# Side-chain changes in an antibody Fv against a DUF4327 family protein

The target is a DUF4327 family protein from Cyanophyceae: MPLLRQHSIVDIQAEVRGLVDRGFLGRKNRIYELCKHFKPAAWEDMERTLEEHGYLLRDCVGDLMGKEAWLSD

The starting Fv, numbered sequentially along its heavy (H:) and light (L:) chains, with target residues left unprefixed: VH: QVQLPESGPRLVKPSETLSLTCSVSGESISRGGNVWTWIRQHPGKGLEWIGNILFAGYTYYSPSLKTRLTISIDTSKNQFYLRLNSATAADTAVYYCARRHDDDDDDDDDDEEEEVWGQGTTVTVSS VL: DIVMTQSPLSLPVTPGEPASISCRSSQSLLTRDGGAILDWYLQKPGQSPQLLIYLESNRYSGVPDRFSGSGSGTYFTLKISRVEAEDVGVYYCMQDNVKTYTFGQGTKVEIK

In silico complex, binder last:
Amino acid sequence: MPLLRQHSIVDIQAEVRGLVDRGFLGRKNRIYELCKHFKPAAWEDMERTLEEHGYLLRDCVGDLMGKEAWLSD
Amino acid sequence: QVQLPESGPRLVKPSETLSLTCSVSGESISRGGNVWTWIRQHPGKGLEWIGNILFAGYTYYSPSLKTRLTISIDTSKNQFYLRLNSATAADTAVYYCARRHDDDDDDDDDDEEEEVWGQGTTVTVSS
Amino acid sequence: DIVMTQSPLSLPVTPGEPASISCRSSQSLLTRDGGAILDWYLQKPGQSPQLLIYLESNRYSGVPDRFSGSGSGTYFTLKISRVEAEDVGVYYCMQDNVKTYTFGQGTKVEIK
């Protein structure tokens, strides 16, 4: 059975950033709180992608949105 | 104040379904940021996690119990439930419900975490 | 599956003296912030468990400052700087990743 991944980490981060920008989610919220914004099957897929990238469900949304990388230039 | 009394039959026969209710008072069970939990403790033993249900209704189950386990929520009654099918004597334990709240509204002079446990209810599985 | 191993399993103490309990996880519990998803609980005789420390080192509201937690991602310590008689009971560590919770076996603390 093929493994379908409808969400890359970049797609998830973009979705989350959109939720935060519209005020539906805060940077201090925990990642598991995203579950209310997605259907169960989508959430299961997102969980798998998040886990593969080292994110815990108790991490903060702000950490998921991408830390500002320190640019040495 | 949030309170979480557990209730249900104290005696369950082998092969029957163990069913418990956690009644939530002092807040809405659908409040965002809540993780609702069932935990049990066998006689003379340590704590064992059974499962979680999130405020949005999504569930996570202990792998050892998953095939027999259902956790559900009823927002109109402000309750969440444990059903454990095909009970055996090994399911004899004190059962606790609990809630962790992760406060996302941060004026940050309060503790971000809140936790409440029920008082526990003893269930015996016996002929 | 994550395995949580506590040591010691039994800890007789003298009031006024320090006590230390350790907990080891089979996998790293580090968060993105550099803390860890590791909680400590106390279950006093005849009571429900109560949270002491969450996310490795944060004291829960109302917990005396004689309790402290620390760790290294896989090895964690709860310290009581001066044990009081009310501190008796069973202490549990727990890994706290919403998808699964795992308790240690417990450490029974009792007065000598």

Every structure described here, and every gain, loss or lack of effect, is computed rather than measured.

## Trial 1: H:Y60H

H:Tyr60, in CDR-H2, hydrogen-bonds to Trp43 and Glu47 of the target. With histidine in its place, the predicted effect is negative. The smaller ring keeps its hold on Glu47 but no longer bonds to Trp43, which probably accounts for the loss in this setting.

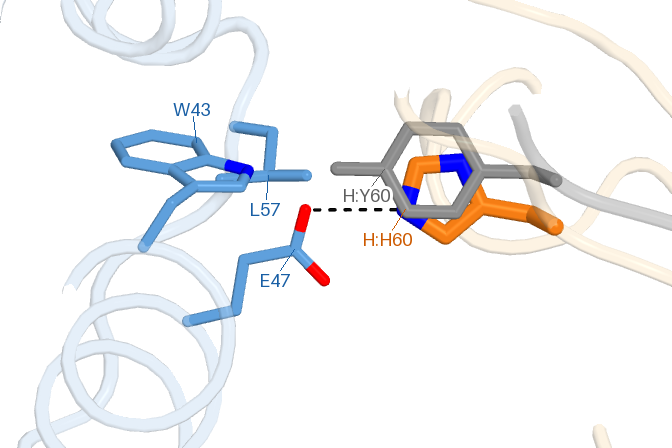
H:Y60H, with the old side chain in gray, the new one in orange, and target residues Trp43, Glu47 and Leu57 in blue. Dashes in these pictures mark polar contacts in a single prediction; the description keeps to bonds found in a majority of the models.

## Trial 2: H:G33I

Isoleucine replaces H:Gly33 of CDR-H1, whose backbone hydrogen-bonds to Tyr32. The modelled interaction gets weaker. The new side chain touches Tyr32, Glu33 and Lys36, but the backbone bond disappears, and H:Phe55 and H:Ala56 lose contacts with the same patch. The added bulk seems to displace its neighbours.

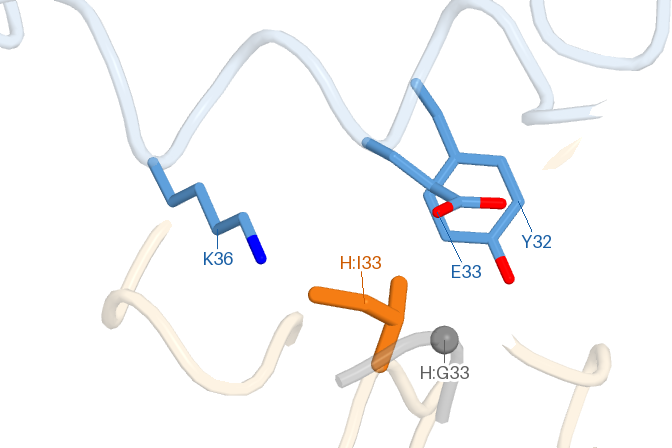
H:G33I beside Tyr32, Glu33 and Lys36.

## Trial 3: L:T31R and L:K99F

L:Thr31 of CDR-L1 grazes Leu56 and Asp59, while L:Lys99 of CDR-L3 forms a salt bridge with Glu51 and rests on Leu57. The predicted effect is strongly negative. The arginine meets Leu56 and pairs with Asp59, and the phenylalanine contacts Tyr32, Leu57 and Arg58. However, the Glu51 bridge goes, as do some heavy-chain contacts. These losses may outweigh the gains, though the two changes cannot be separated here.

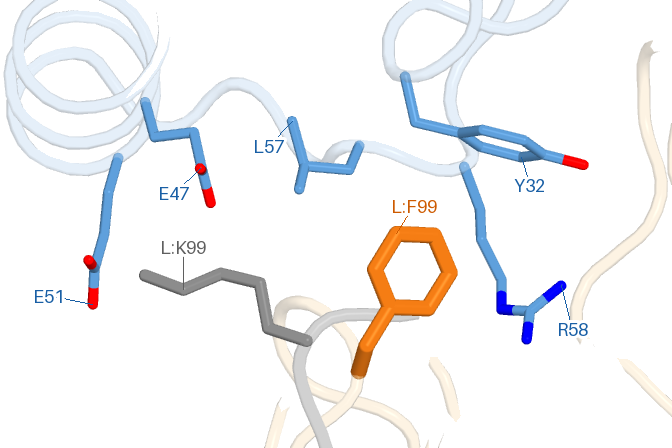
L:K99F among Tyr32, Glu47, Glu51, Leu57 and Arg58.

## Trial 4: H:Y60W and H:D102W

H:Tyr60 bonds to Trp43 and Glu47. In CDR-H3, H:Asp102 touches Arg30, hydrogen-bonds to Tyr32 and pairs with Arg58. With tryptophan at both positions, the modelled interaction is about unchanged. H:Trp60 makes no lasting contact, while H:Trp102 lies against Arg30 and bonds to the Lys28 backbone. Arg58 loses its bond to L:Tyr101 but pairs with H:Glu113 and L:Asp39, which may compensate.

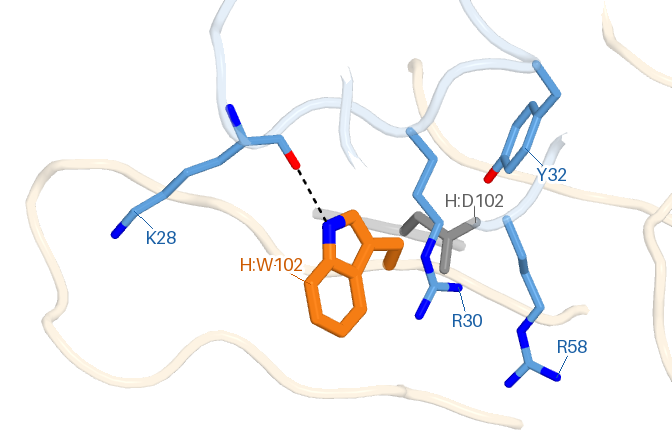
H:D102W with Lys28, Arg30, Tyr32 and Arg58.

## Trial 5: H:D104I

H:Asp104 of CDR-H3 sits near Glu33, another negative charge. Exchanging it for isoleucine has a neutral predicted effect. The like-charge pairing is gone and the new side chain touches Lys28, but apparently neither counts for much.

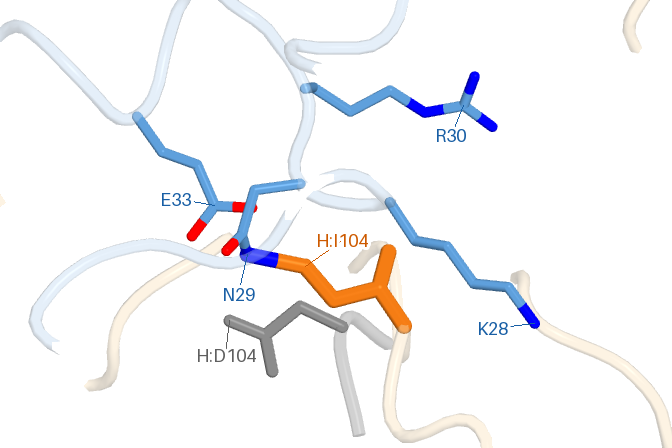
H:D104I near Lys28, Asn29, Arg30 and Glu33.

## Trial 6: L:K99M

L:Lys99, the partner of Glu51 and Leu57, becomes methionine, which is similar in shape but uncharged. The modelled interaction gets much weaker. Methionine keeps the Leu57 contact and gives up only the salt bridge, pointing to the charge as the lysine's main contribution. The same loss could explain trial 3.

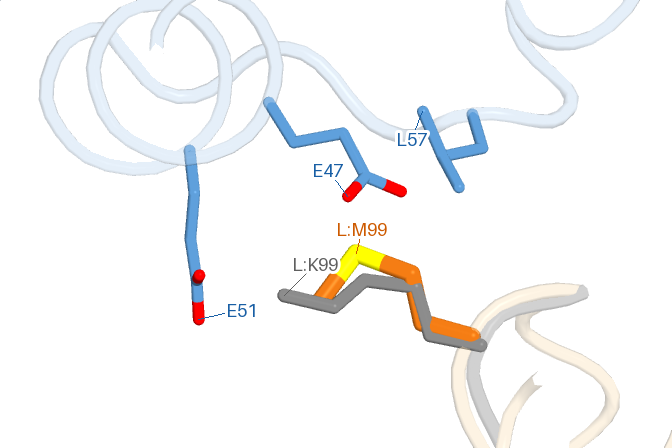
L:K99M with Glu47, Glu51 and Leu57.

## Trial 7: H:L54K, H:Y60R, L:L29V and L:L30V

In CDR-H2, H:Leu54 lies against Tyr32 and Cys35, and H:Tyr60 bonds to Trp43 and Glu47. In CDR-L1, L:Leu29 and L:Leu30 only brush Leu56. Together the changes have a strongly negative predicted effect. The complex cannot be modelled reliably, so the new contacts are unknown. Burying a charge at H:54 is one plausible cost.

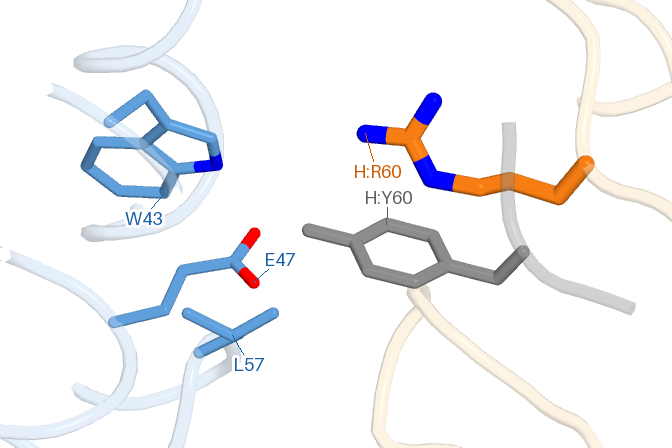
H:Y60R with Trp43, Glu47 and Leu57.

## Trial 8: L:R32F

L:Arg32 of CDR-L1 bonds to the His53 backbone, contacts Tyr55, Asp59 and Asp63, and lies near the like-charged Lys67. Phenylalanine leaves the modelled interaction much as it was. It retains the Tyr55 and Asp63 contacts and a backbone bond to Asp59. Relief from Lys67 may offset the lost His53 bond.

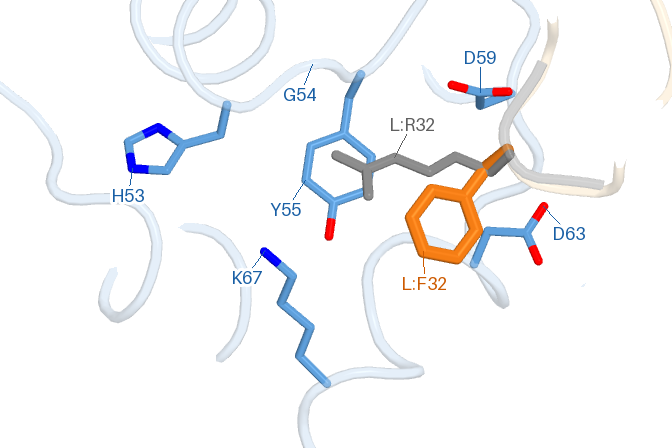
L:R32F among His53, Tyr55, Asp59, Asp63 and Lys67.

## Trial 9: H:F55G and H:Y60H

Glycine replaces H:Phe55, which covers Tyr32, Glu33 and Lys36, and histidine again replaces H:Tyr60 at Trp43 and Glu47. The predicted effect is neutral. The glycine has no stable contact, and the histidine holds only Glu47. The contacts do not explain why the pair fares better than H:Y60H alone, but the phenyl ring appears dispensable.

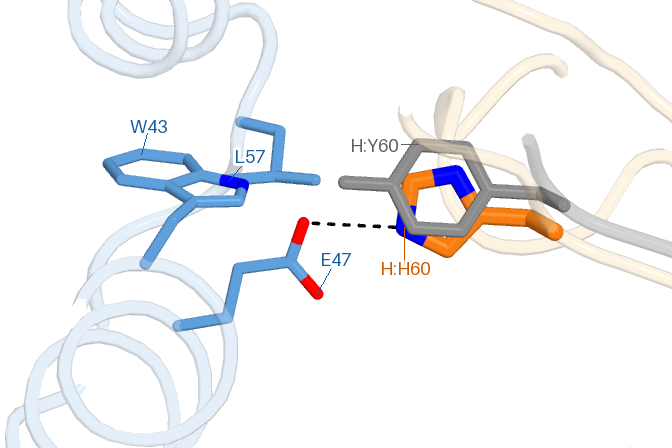
H:Y60H beside Trp43, Glu47 and Leu57.

## Trial 10: H:A56V

The parent sequence is still the starting one, in which H:Ala56 of CDR-H2 touches Lys36. With valine there, the modelled interaction gets stronger, and the change enters the parent sequence. Valine reaches Cys35 as well as Lys36, suggesting a closer nonpolar fit. Shifts elsewhere may also matter: H:Asp102 settles against Arg58, while H:Phe55 leaves Tyr32 and Glu33.

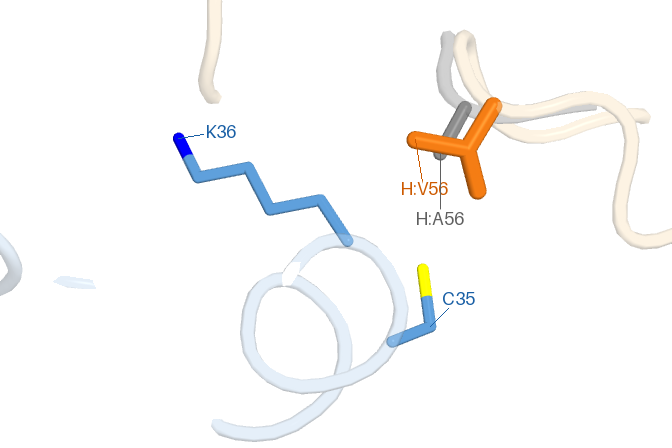
H:A56V with Cys35 and Lys36.

## Trial 11: H:N34P, H:V56L, L:D96I and L:Y101R

H:Asn34 of CDR-H1 grazes Tyr32, and H:Val56 contacts Cys35 and Lys36. In CDR-L3, L:Tyr101 and the backbone of L:Asp96 hydrogen-bond to Arg58. The predicted effect is strongly negative. L:Ile96 keeps the backbone bond, but H:Pro34 makes no steady contact, H:Leu56 touches only Lys36, and H:Asp102 lets go of Tyr32. L:Arg101 puts a positive charge beside Arg58, a likely cost that is not tested alone.

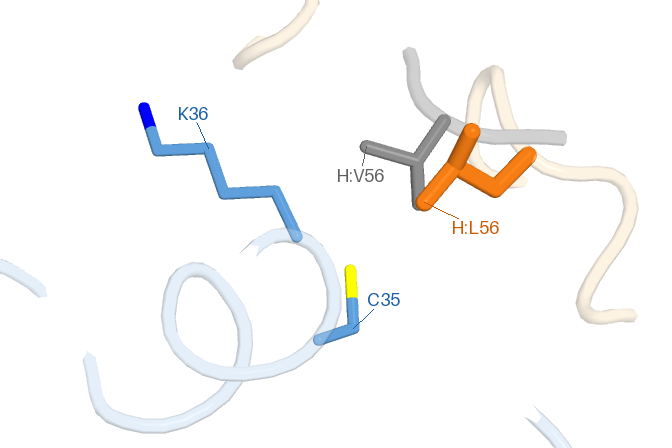
H:V56L next to Cys35 and Lys36.

## Trial 12: H:Y58F and L:K99G

H:Tyr58 of CDR-H2, resting on Pro40 and Trp43, becomes phenylalanine, and L:Lys99, paired with Glu51, becomes glycine. The modelled interaction gets much weaker, and no dependable structure emerges. Glycine cannot form the salt bridge, which trial 6 suggests is reason enough. The role of the tyrosine hydroxyl stays unresolved.

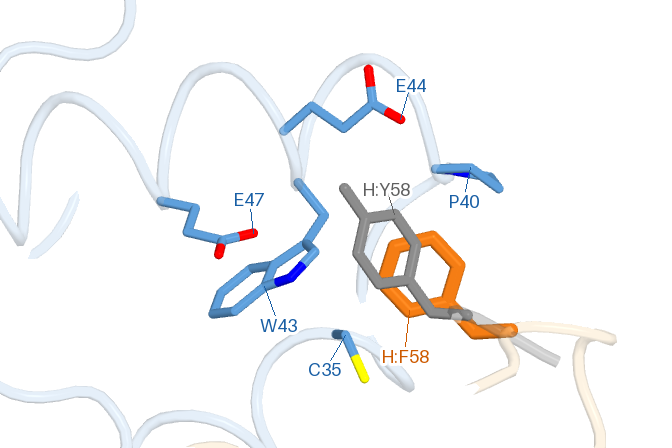
H:Y58F with Cys35, Pro40, Trp43, Glu44 and Glu47.

## Trial 13: H:D104N and L:I37V

H:Asp104 lies near Glu33, and L:Ile37 of CDR-L1 sits against Leu56 and Arg58. The predicted effect of these conservative changes is positive, and both join the parent sequence. The asparagine skims Lys28 and Asn29, the valine keeps the isoleucine's partners, and L:Asn97 gains a bond to the Arg58 backbone. Since removing the H:104 charge is neutral in trial 5, the smaller valine may help by letting the light chain settle, but neither change is isolated.

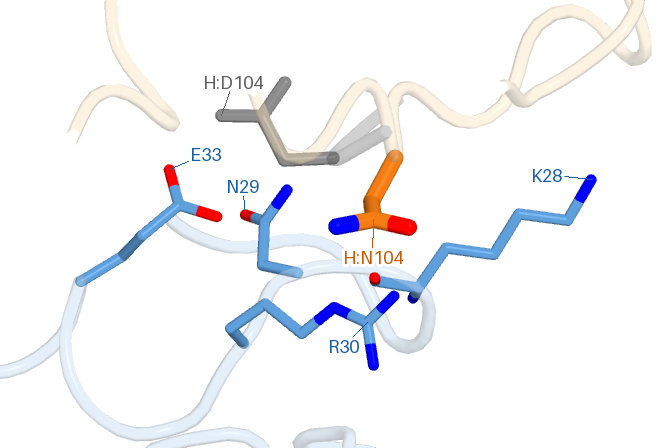
H:D104N near Lys28, Asn29, Arg30 and Glu33.

## Trial 14: L:D96K

This change reverses the charge of L:Asp96, whose backbone bonds to Arg58. A much weaker modelled interaction results. The lysine hardly meets Arg58, and neighbouring L:Asn97 loses its hold on Leu56, Leu57 and Arg58. In this sequence, lysine seems to push the loop off the target, perhaps through repulsion.

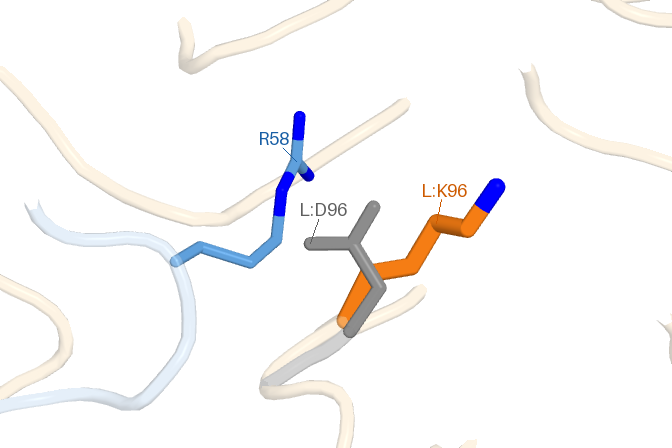
L:D96K beside Arg58.

## Trial 15: H:Y58L, H:N104G, L:T31R and L:V98D

H:Tyr58 rests on Pro40 and Trp43 and now bonds to Glu44, while L:Val98 lies against Tyr32 and Leu57. H:Asn104 skims Lys28 and Asn29, and L:Thr31 brushes Leu56 and Asp59. The predicted effect is strongly negative, with no reliable placement of the Fv. Possible causes include the missing aromatic ring at H:58 and a carboxylate in the nonpolar site at L:98.

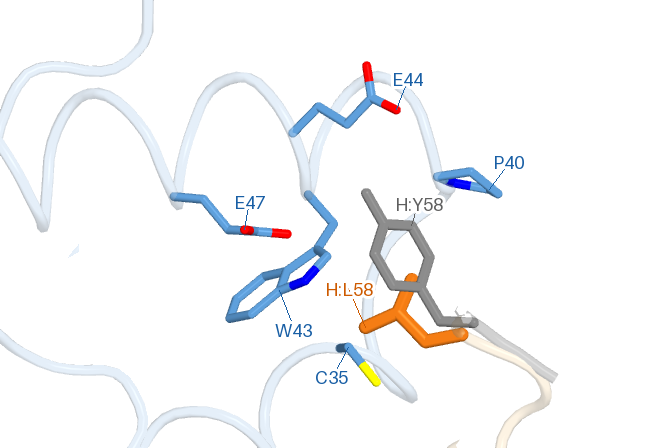
H:Y58L laid onto the earlier design's pose, with Cys35, Pro40, Trp43, Glu44 and Glu47.

## Trial 16: H:N34T, H:F55S, L:D96K and L:N97T

H:Asn34 grazes Tyr32, and H:Phe55 now only brushes Lys36. L:Asp96 makes its backbone bond to Arg58, while L:Asn97 touches Leu56 and bonds to the backbone of Leu57 and Arg58. The modelled interaction gets stronger, and all four changes pass into the parent sequence.

H:Thr34 gains a backbone bond to Tyr32, whereas H:Ser55 and L:Thr97 make little or no contact. Unlike in trial 14, L:Lys96 preserves the backbone bond to Arg58. The accompanying changes may let the loop accommodate lysine, though no single one can be credited.

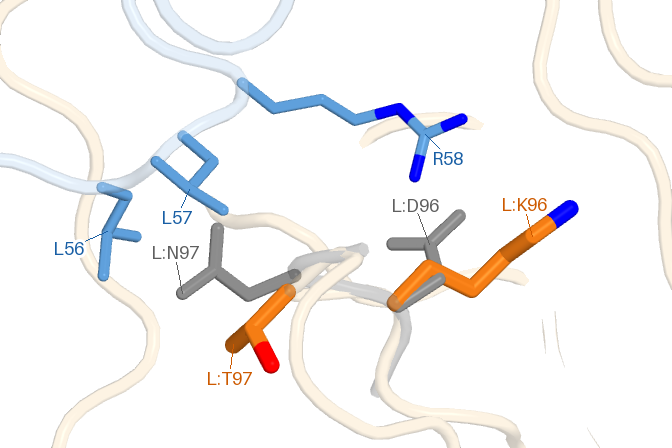
L:N97T and L:D96K with Leu56, Leu57 and Arg58.

## Trial 17: H:V56E

Glutamate replaces H:Val56, which at this point contacts only Lys36. The predicted effect is neutral, so valine stays. The glutamate touches Cys35 and Lys36 and bonds to the Lys36 backbone without forming a salt bridge. The cost of removing water from its charge may cancel these gains.

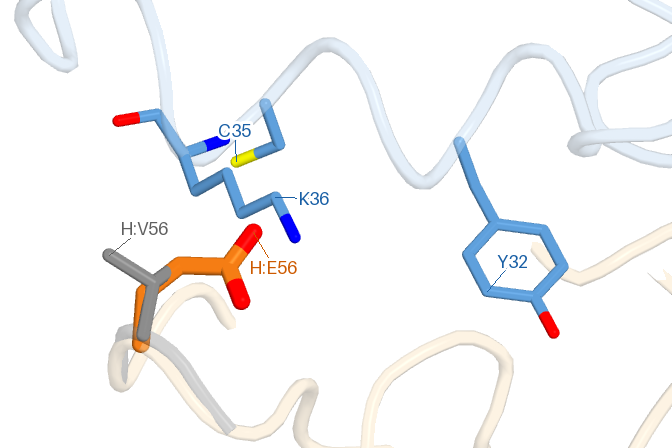
H:V56E with Tyr32, Cys35 and Lys36.

## The resulting design

The best design comes from trial 16 and carries H:N34T, H:F55S, H:A56V, H:D104N, L:I37V, L:D96K and L:N97T. Its modelled interaction is much stronger than the starting Fv's, and its interface is predicted with confidence.

Its sequence: VH: QVQLPESGPRLVKPSETLSLTCSVSGESISRGGTVWTWIRQHPGKGLEWIGNILSVGYTYYSPSLKTRLTISIDTSKNQFYLRLNSATAADTAVYYCARRHDDNDDDDDDDEEEEVWGQGTTVTVSS VL: DIVMTQSPLSLPVTPGEPASISCRSSQSLLTRDGGAVLDWYLQKPGQSPQLLIYLESNRYSGVPDRFSGSGSGTYFTLKISRVEAEDVGVYYCMQKTVKTYTFGQGTKVEIK

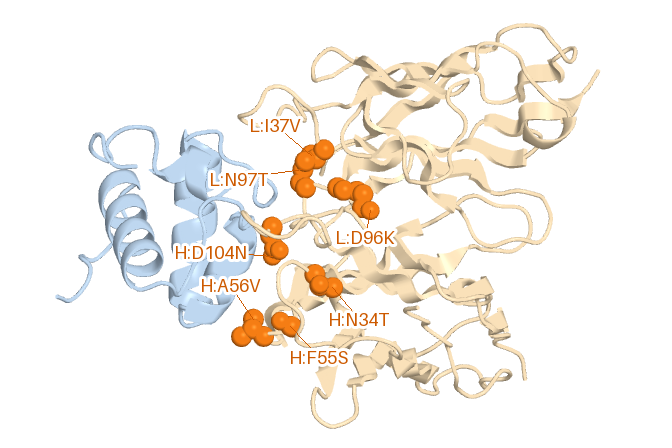
The final complex, with the target in pale blue, the Fv in pale orange and the changed side chains as orange spheres.

## What the target wants from a binder

The predictions most clearly favor lysine at L:99, opposite Glu51, since every variant lacking it fares much worse. They also favor keeping Arg58 surrounded by the carboxylate of H:Asp102, the hydroxyl of L:Tyr101, the backbone of L:96 and valines at L:37 and L:98. At L:96, the backbone bond appears to matter more than the side-chain charge.

Around Tyr32, Cys35 and Lys36, the favored design offers backbone bonds from H:Gly33 and H:Thr34, and aliphatic side chains at H:35, H:54 and H:56, where valine is preferred to alanine. Tyrosines at H:58 and H:60 meet Trp43 and Glu47. Positions H:55, H:104 and L:32 are more tolerant.

The predictions argue against bulk at H:33, an uncharged L:99, and either H:Y60H or L:D96K on its own. Charges at H:54, L:98 and L:101 are also suspect, although that evidence comes only from combined changes.